How can a binder grip a surface that mixes oily side chains with charged ones? It has to cover the oily groups without cutting charges off from water or a partner. Here the surface is formed by helices, strands and loops of a putative Se/S carrier protein-like domain-containing protein from Eubacteriales, and the binder is a nanobody.

Target: MKNYYILFANYTEGLLLHDLLKANGHKARISPTPRTIQGSVPCGMSLLVKEEDIEGVKACIEENKAVYHDIVETECLIKSDRNKFC

Starting nanobody, numbered sequentially: QVQLVESGGGLVQAGGSLRLSCAASGSRDGVIMMGWYRQAPGKERELVAAIIFLTYTNYADSVKGRFTISRDNAKNTVYLQMNSLKPEDTAVYYCNFGLEPSEDDGEPDDQYWGKGTPVTVSS

Backbone model:
């Protein structure tokens, strides 16, 4: 199973994109950015998007020219605990 | 489930102040965002203020310096202190709690909303 993290330069970009996606019926969840993929991005907030949702999310971003930093694909082995991160 | 109850709205003259409260009842495990949104008649709902990851605050430009979001750890409550109110602040104000991501069987609702508390600022 693949997960996608949308990364941002700041919280404002992340909140704006989250609101846009929710308004258009797309699933994206506010998440702490995993340390393994945060890199040089200063903001620790990301949007978590599942594999089945990512193409609709990308299309919505493109149509609305929404601002983000990067989208990172990851293989995530999720056990039944909440708060697990890749 | 989380149930959100807003209070503190009402009618106030321009230049005045109001303090909105939002109390969460039921289980609150996993809350990572607490926020206030508002919707004026004929307009889209907009973010006013949020506390993200319990520590980081974010404000809409139109309210910076006038509104303050805060929370009370002991009461499971989030507040919006609104000072120097203007007629353009007139709206219904909604409380919103966001939950951290989880692996669930379906597509869990990751946000809870209050029913809203109206605020009217007269000139």
């Amino acid at each position: 199973m693949k997960n996608y993290y949308i990364l941002f330069a700041n919280y404002t970009e992340g909140l704006l994109l989250h609101d846009l996606l929710k308004a258009n019926g797309h699933k994206a969840r506010i998440s702490p950015t995993p340390r393994t993929i945060q890199g040089s991005v200063p903001c620790g907030m990301s949007l978590l998007v599942k594999e089945e949702d990512i193409e609709g999310v990308k299309a919505c971003i493109e149509e609305n020219k929404a601002v983000y930093h990067d989208i990172v694909e990851t293989e995530c082995l999720i056990k039944s605990d909440r708060n697990k991160f890749c | 489930q989380v149930q959100l109850v807003e209070s503190g709205g009402g009618l106030v003259q321009a230049g005045g102040s109001l303090r909105l409260s939002c109390a969460a009842s039921g289980s609150r495990d996993g809350v990572i965002m607490m926020g206030w949104y508002r919707q004026a008649p004929g307009k889209e709902r907009e973010l006013v203020a949020a506390i993200i990851f319990l520590t980081y605050t974010n404000y809409a430009d139109s309210v910076k310096g006038r509104f303050t979001i805060s929370r009370d750890n002991a009461k499971n409550t989030v507040y919006l202190q609104m000072n120097s109110l203007k007629p353009e602040d007139t709206a219904v104000y909604y409380c919103n709690f966001g939950l951290e991501p989880s692996e669930d069987d379906g597509e869990p609702d990751d946000q809870y909303w209050g029913k809203g508390t109206p605020v009217t600022v007269s000139s």

All structures and changes in binding come from computation, and none from experiment. Each variant is made from, and compared with, the best design so far.

## Isoleucine at 56

Q: The binder's Y56, in CDR2, packs against target Y11. What does Y56->I do?

A: It is predicted to improve binding and is kept. I56 still rests on Y11, where a compact, branched side chain may fit better than a second ring.

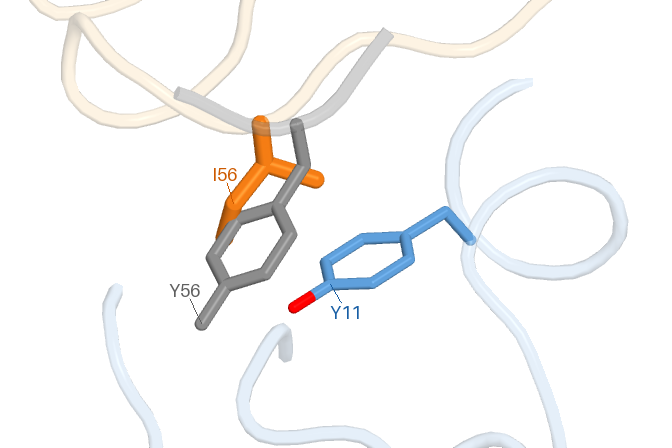
Y56->I beside target Y11, with the old side chain gray, the new one orange and the target blue. In every panel, a dashed line is a polar contact in that particular model; the discussion ignores those that don't recur across predictions.

## CDR1 and CDR3

Q: Binder G30, D104 and E107 make no lasting contact, and Q111 grazes target H18 and K22. What follows from G30->N, D104->S, E107->F and Q111->T together?

A: Predicted affinity increases, and all four carry forward. F107 brushes target R29, T111 grazes what Q111 did, and N30 and S104 remain out of contact. These faint contacts do not explain the gain.

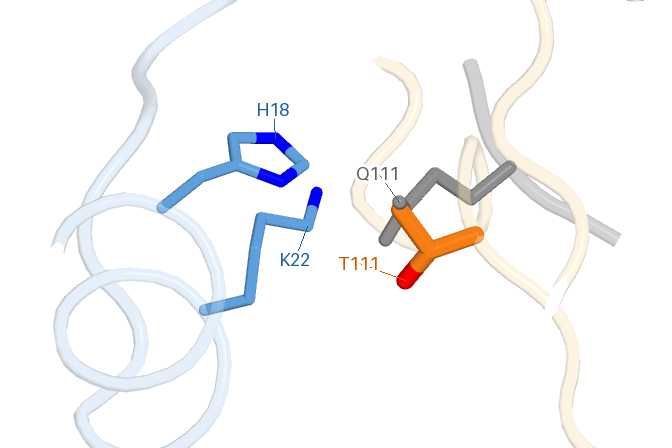
Q111->T near target H18 and K22.

## Positions 32, 52, 58 and 109

Q: Binder I32 packs on target I30, and I52 on Y11, L15 and M45. Binder N58 touches target Y11 and hydrogen-bonds to T12, while D109 skims K22. What about I32->T, I52->F, N58->R and D109->R?

A: The set is expected to reduce affinity sharply, and the binder cannot be placed with confidence. Larger side chains may crowd the target's helix, but no single mutation can be blamed.

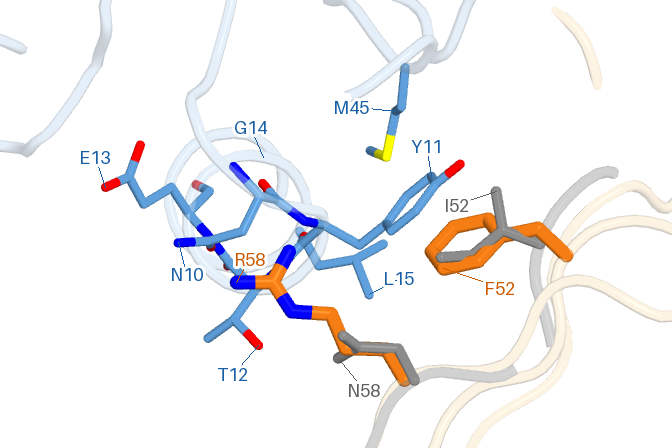
N58->R and I52->F overlaid on the earlier pose, near target Y11, T12, L15 and M45.

## Positions 32, 96, 107 and 109

Q: Binder I32 contacts target I30, while N96, F107 and D109 lightly touch target D19, R29 and K22, respectively. How do I32->K, N96->G, F107->Y and D109->G fare?

A: Predicted affinity decreases steeply, with no reliable pose. A charge beside the oily target I30 could be costly, as could a loop loosened by glycines.

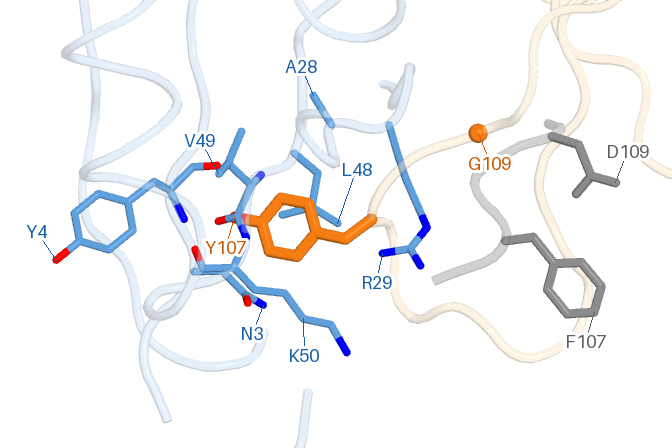
F107->Y and D109->G overlaid on the earlier pose, near target A28, R29, L48 and K50.

## CDR2 and CDR3

Q: Binder F53 covers target I30, S31, P32 and M45, and N58 meets Y11 and T12. Binder G106 and P108 graze target K27 and K22, respectively. What comes of F53->Y, N58->H, G106->N and P108->F?

A: Together they are predicted to impair binding severely. The pose changes: Y53 hydrogen-bonds to the target's G44 backbone and H58 to D19, while N106 and F108 brush target L77. The new bonds apparently cannot replace the original fit.

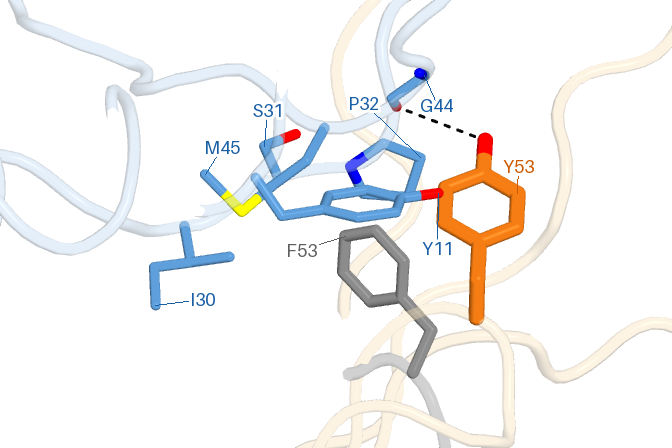
F53->Y among target Y11, I30, P32, G44 and M45.

## Asparagine at 109

Q: Binder D109, in CDR3, only skims target K22. What happens with D109->N?

A: It is expected to enhance affinity greatly and is kept. N109 packs against target H18 and I30, hydrogen-bonds to H18 and the I30 backbone, and bonds to K22 through its own backbone. Unlike aspartate, asparagine can donate side-chain hydrogen bonds and is easier to bury, which probably lets it settle here. Binder E100 gains a salt bridge to target R29, though D110 loses one to K22.

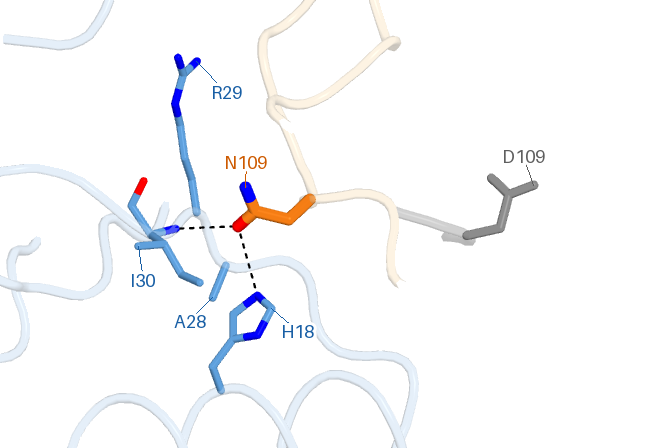
D109->N near target H18, A28, R29 and I30, with the old binder overlaid on the new pose.

## Methionine at 56

Q: Binder I56 leans on target Y11. How does I56->M compare?

A: Predicted affinity decreases. M56 still reaches Y11, but its flexible chain may cost more to hold in place.

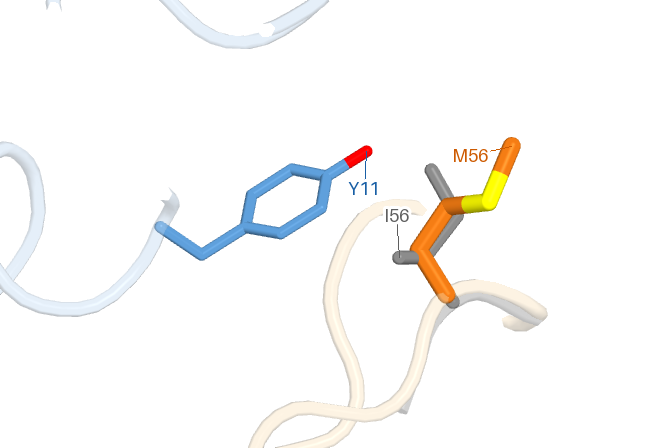
I56->M beside target Y11.

## Along CDR3

Q: Binder E100 pairs with target R29, and P101 packs against it. Binder D105 grazes target K50, and F107 now lies on A28, R29, L48 and K50. What do E100->R, P101->M, D105->Y and F107->S do?

A: They are predicted to impair binding heavily, and no dependable pose emerges. Like charges facing each other and the loss of a ring are plausible causes, though neither is tested alone.

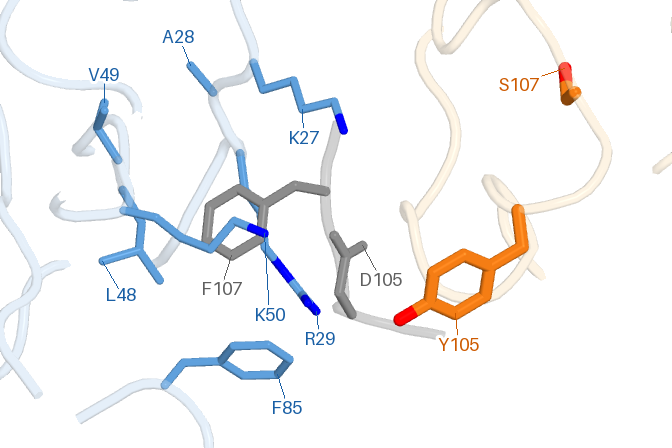
F107->S and D105->Y overlaid on the earlier pose, near target A28, R29, L48 and K50.

## Proline at 56

Q: With binder I56 again resting on target Y11, what does I56->P bring?

A: A large decrease in predicted affinity. P56 has no steady contact, binder Y37 lets go of target D19, and F53 leaves target I30. Proline's constrained backbone may distort CDR2 and shift the interface.

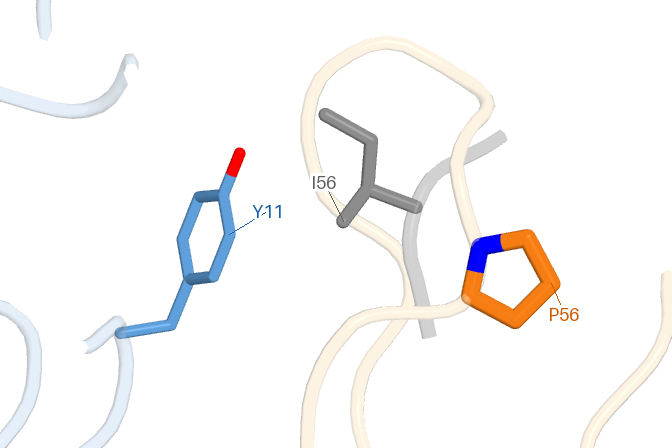
I56->P beside target Y11.

## Tyrosine at 105

Q: Binder D105 makes only glancing contact with target K50. What does D105->Y do alone?

A: It is expected to reduce affinity, even though Y105 packs on target R82, N83 and K84 and hydrogen-bonds to the N83 backbone. An acid may suit these basic surroundings better.

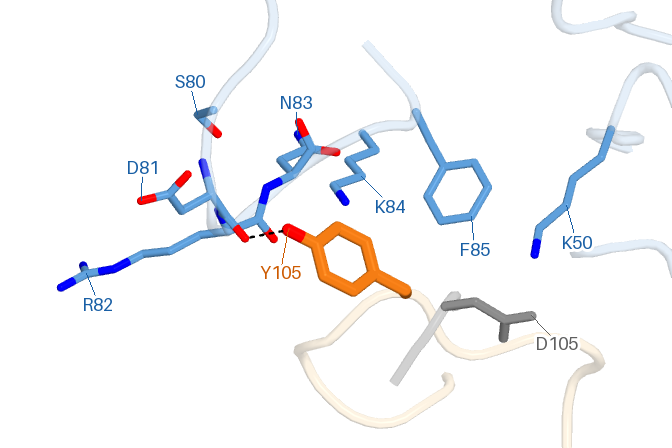
D105->Y near target K50, R82, N83 and K84.

## Aspartate at 101

Q: Binder P101 sits against target R29. What is the effect of P101->D?

A: The mutation is predicted to impair binding. D101 finds no steady partner despite the nearby arginine. Proline probably supplies both packing and a useful loop shape.

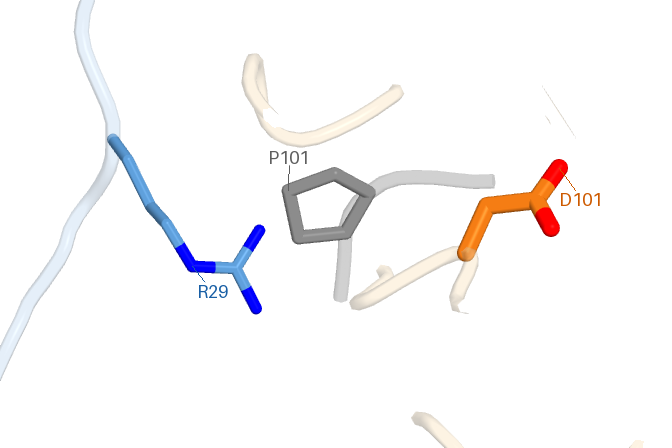
P101->D near target R29.

## Leucine at 53

Q: Binder F53 spans target I30, S31, P32 and M45. How does F53->L fare?

A: Predicted affinity decreases. L53 holds only P32 and M45, and binder I32 also loses target I30. Leucine seems too small to cover the patch.

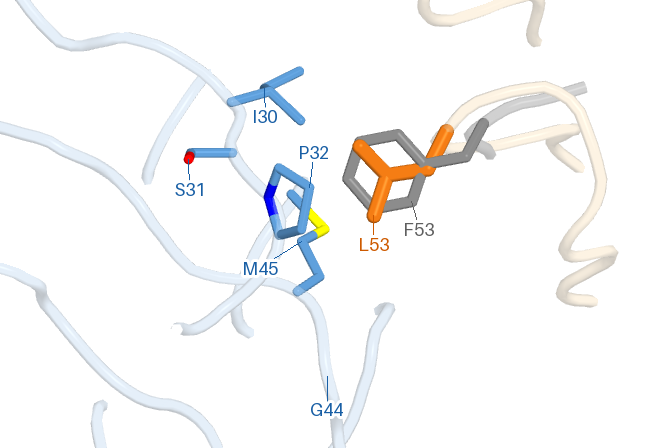
F53->L among target I30, S31, P32 and M45.

## Phenylalanine at 58

Q: Binder N58 packs on target Y11 and hydrogen-bonds to T12. What follows from N58->F?

A: It is expected to reduce affinity substantially. F58 touches both residues but cannot form that bond. Binder Y37 stops packing on target D19, and I52 on target L15, suggesting that the ring pushes the surfaces apart.

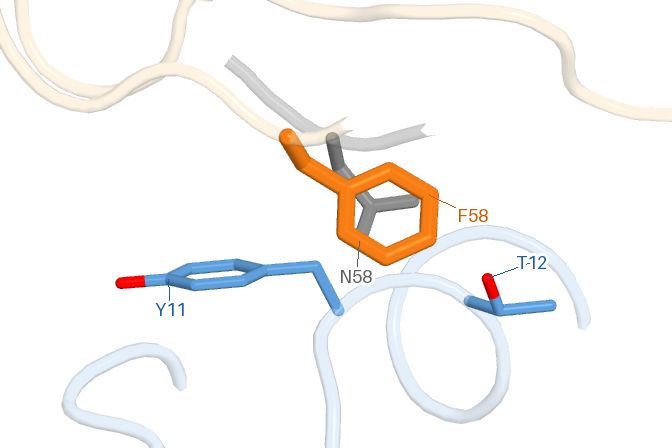
N58->F beside target Y11 and T12.

## Tyrosine at 56

Q: Binder I56 contacts target Y11, and several other positions have changed since it arrived. What does the reversal I56->Y do now?

A: It is predicted to impair binding. Y56 packs on Y11 too, so the difference probably lies in how closely each shape fits.

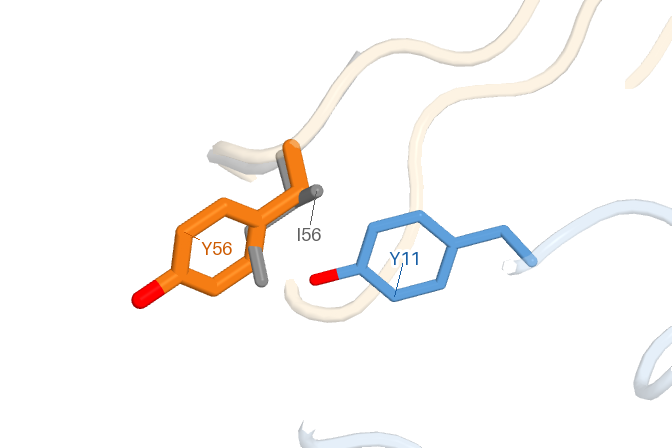
I56->Y beside target Y11.

## Isoleucine at 101

Q: Binder P101 packs against target R29. How does P101->I compare?

A: Predicted affinity decreases sharply. I101 makes no lasting contact, and binder N109 loses its hold on target H18. As with aspartate, the likely cost is the loop shape that proline sets.

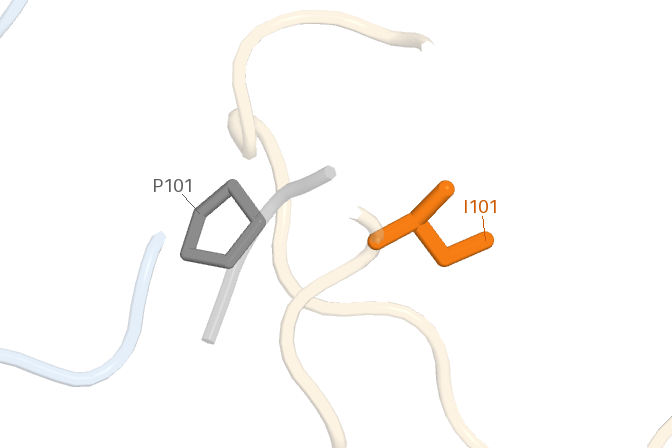
P101->I, with the old binder overlaid on the new pose.

## Tyrosine at 106

Q: Binder G106 now brushes target R29. What does G106->Y do?

A: Predicted affinity is essentially unchanged, and the mutation is not kept. Y106 only grazes target R29 and F85, so the ring probably stays largely in water.

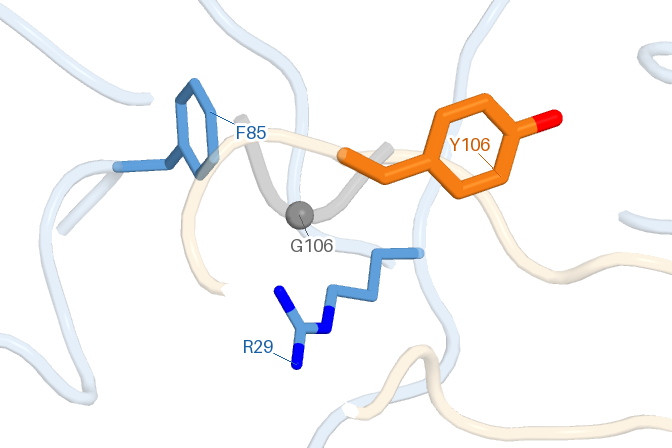
G106->Y near target R29 and F85.

## What this target wants

The best design overall carries G30->N, Y56->I, D104->S, E107->F, D109->N and Q111->T. Its modelled interface is confident, and its predicted affinity is far higher than at the start.

Final nanobody: QVQLVESGGGLVQAGGSLRLSCAASGSRDNVIMMGWYRQAPGKERELVAAIIFLTITNYADSVKGRFTISRDNAKNTVYLQMNSLKPEDTAVYYCNFGLEPSESDGFPNDTYWGKGTPVTVSS

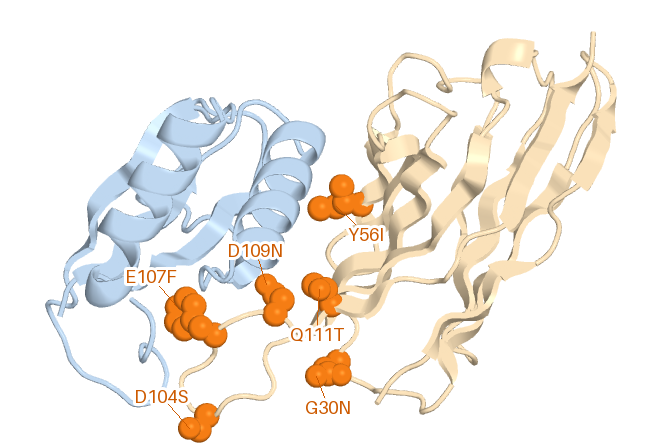
The final complex, with the target pale blue, the binder pale orange and the mutated side chains as orange spheres.

In CDR2, the predictions favor compact isoleucine at 56 against target Y11, a phenylalanine ring at 53 over target I30 to M45, and small, polar asparagine at 58 for target T12. In CDR3, they favor proline at 101 beside target R29, aspartate over tyrosine at 105, and above all neutral asparagine at 109, bonding to target H18 and the I30 backbone.

Other binder contacts belong to the modelled interface but are never tested alone: oily I32, M33, L47 and I52 against target I30, L15 and Y11, the bond from Y37 to target D19, and acidic E100 and aromatic F107 at target R29.

The predictions argue against proline, methionine or tyrosine at 56, leucine at 53, a bulky ring at 58, and replacing P101. They also caution against adding contacts for their own sake, since a larger side chain can touch more of the target and still lower predicted affinity.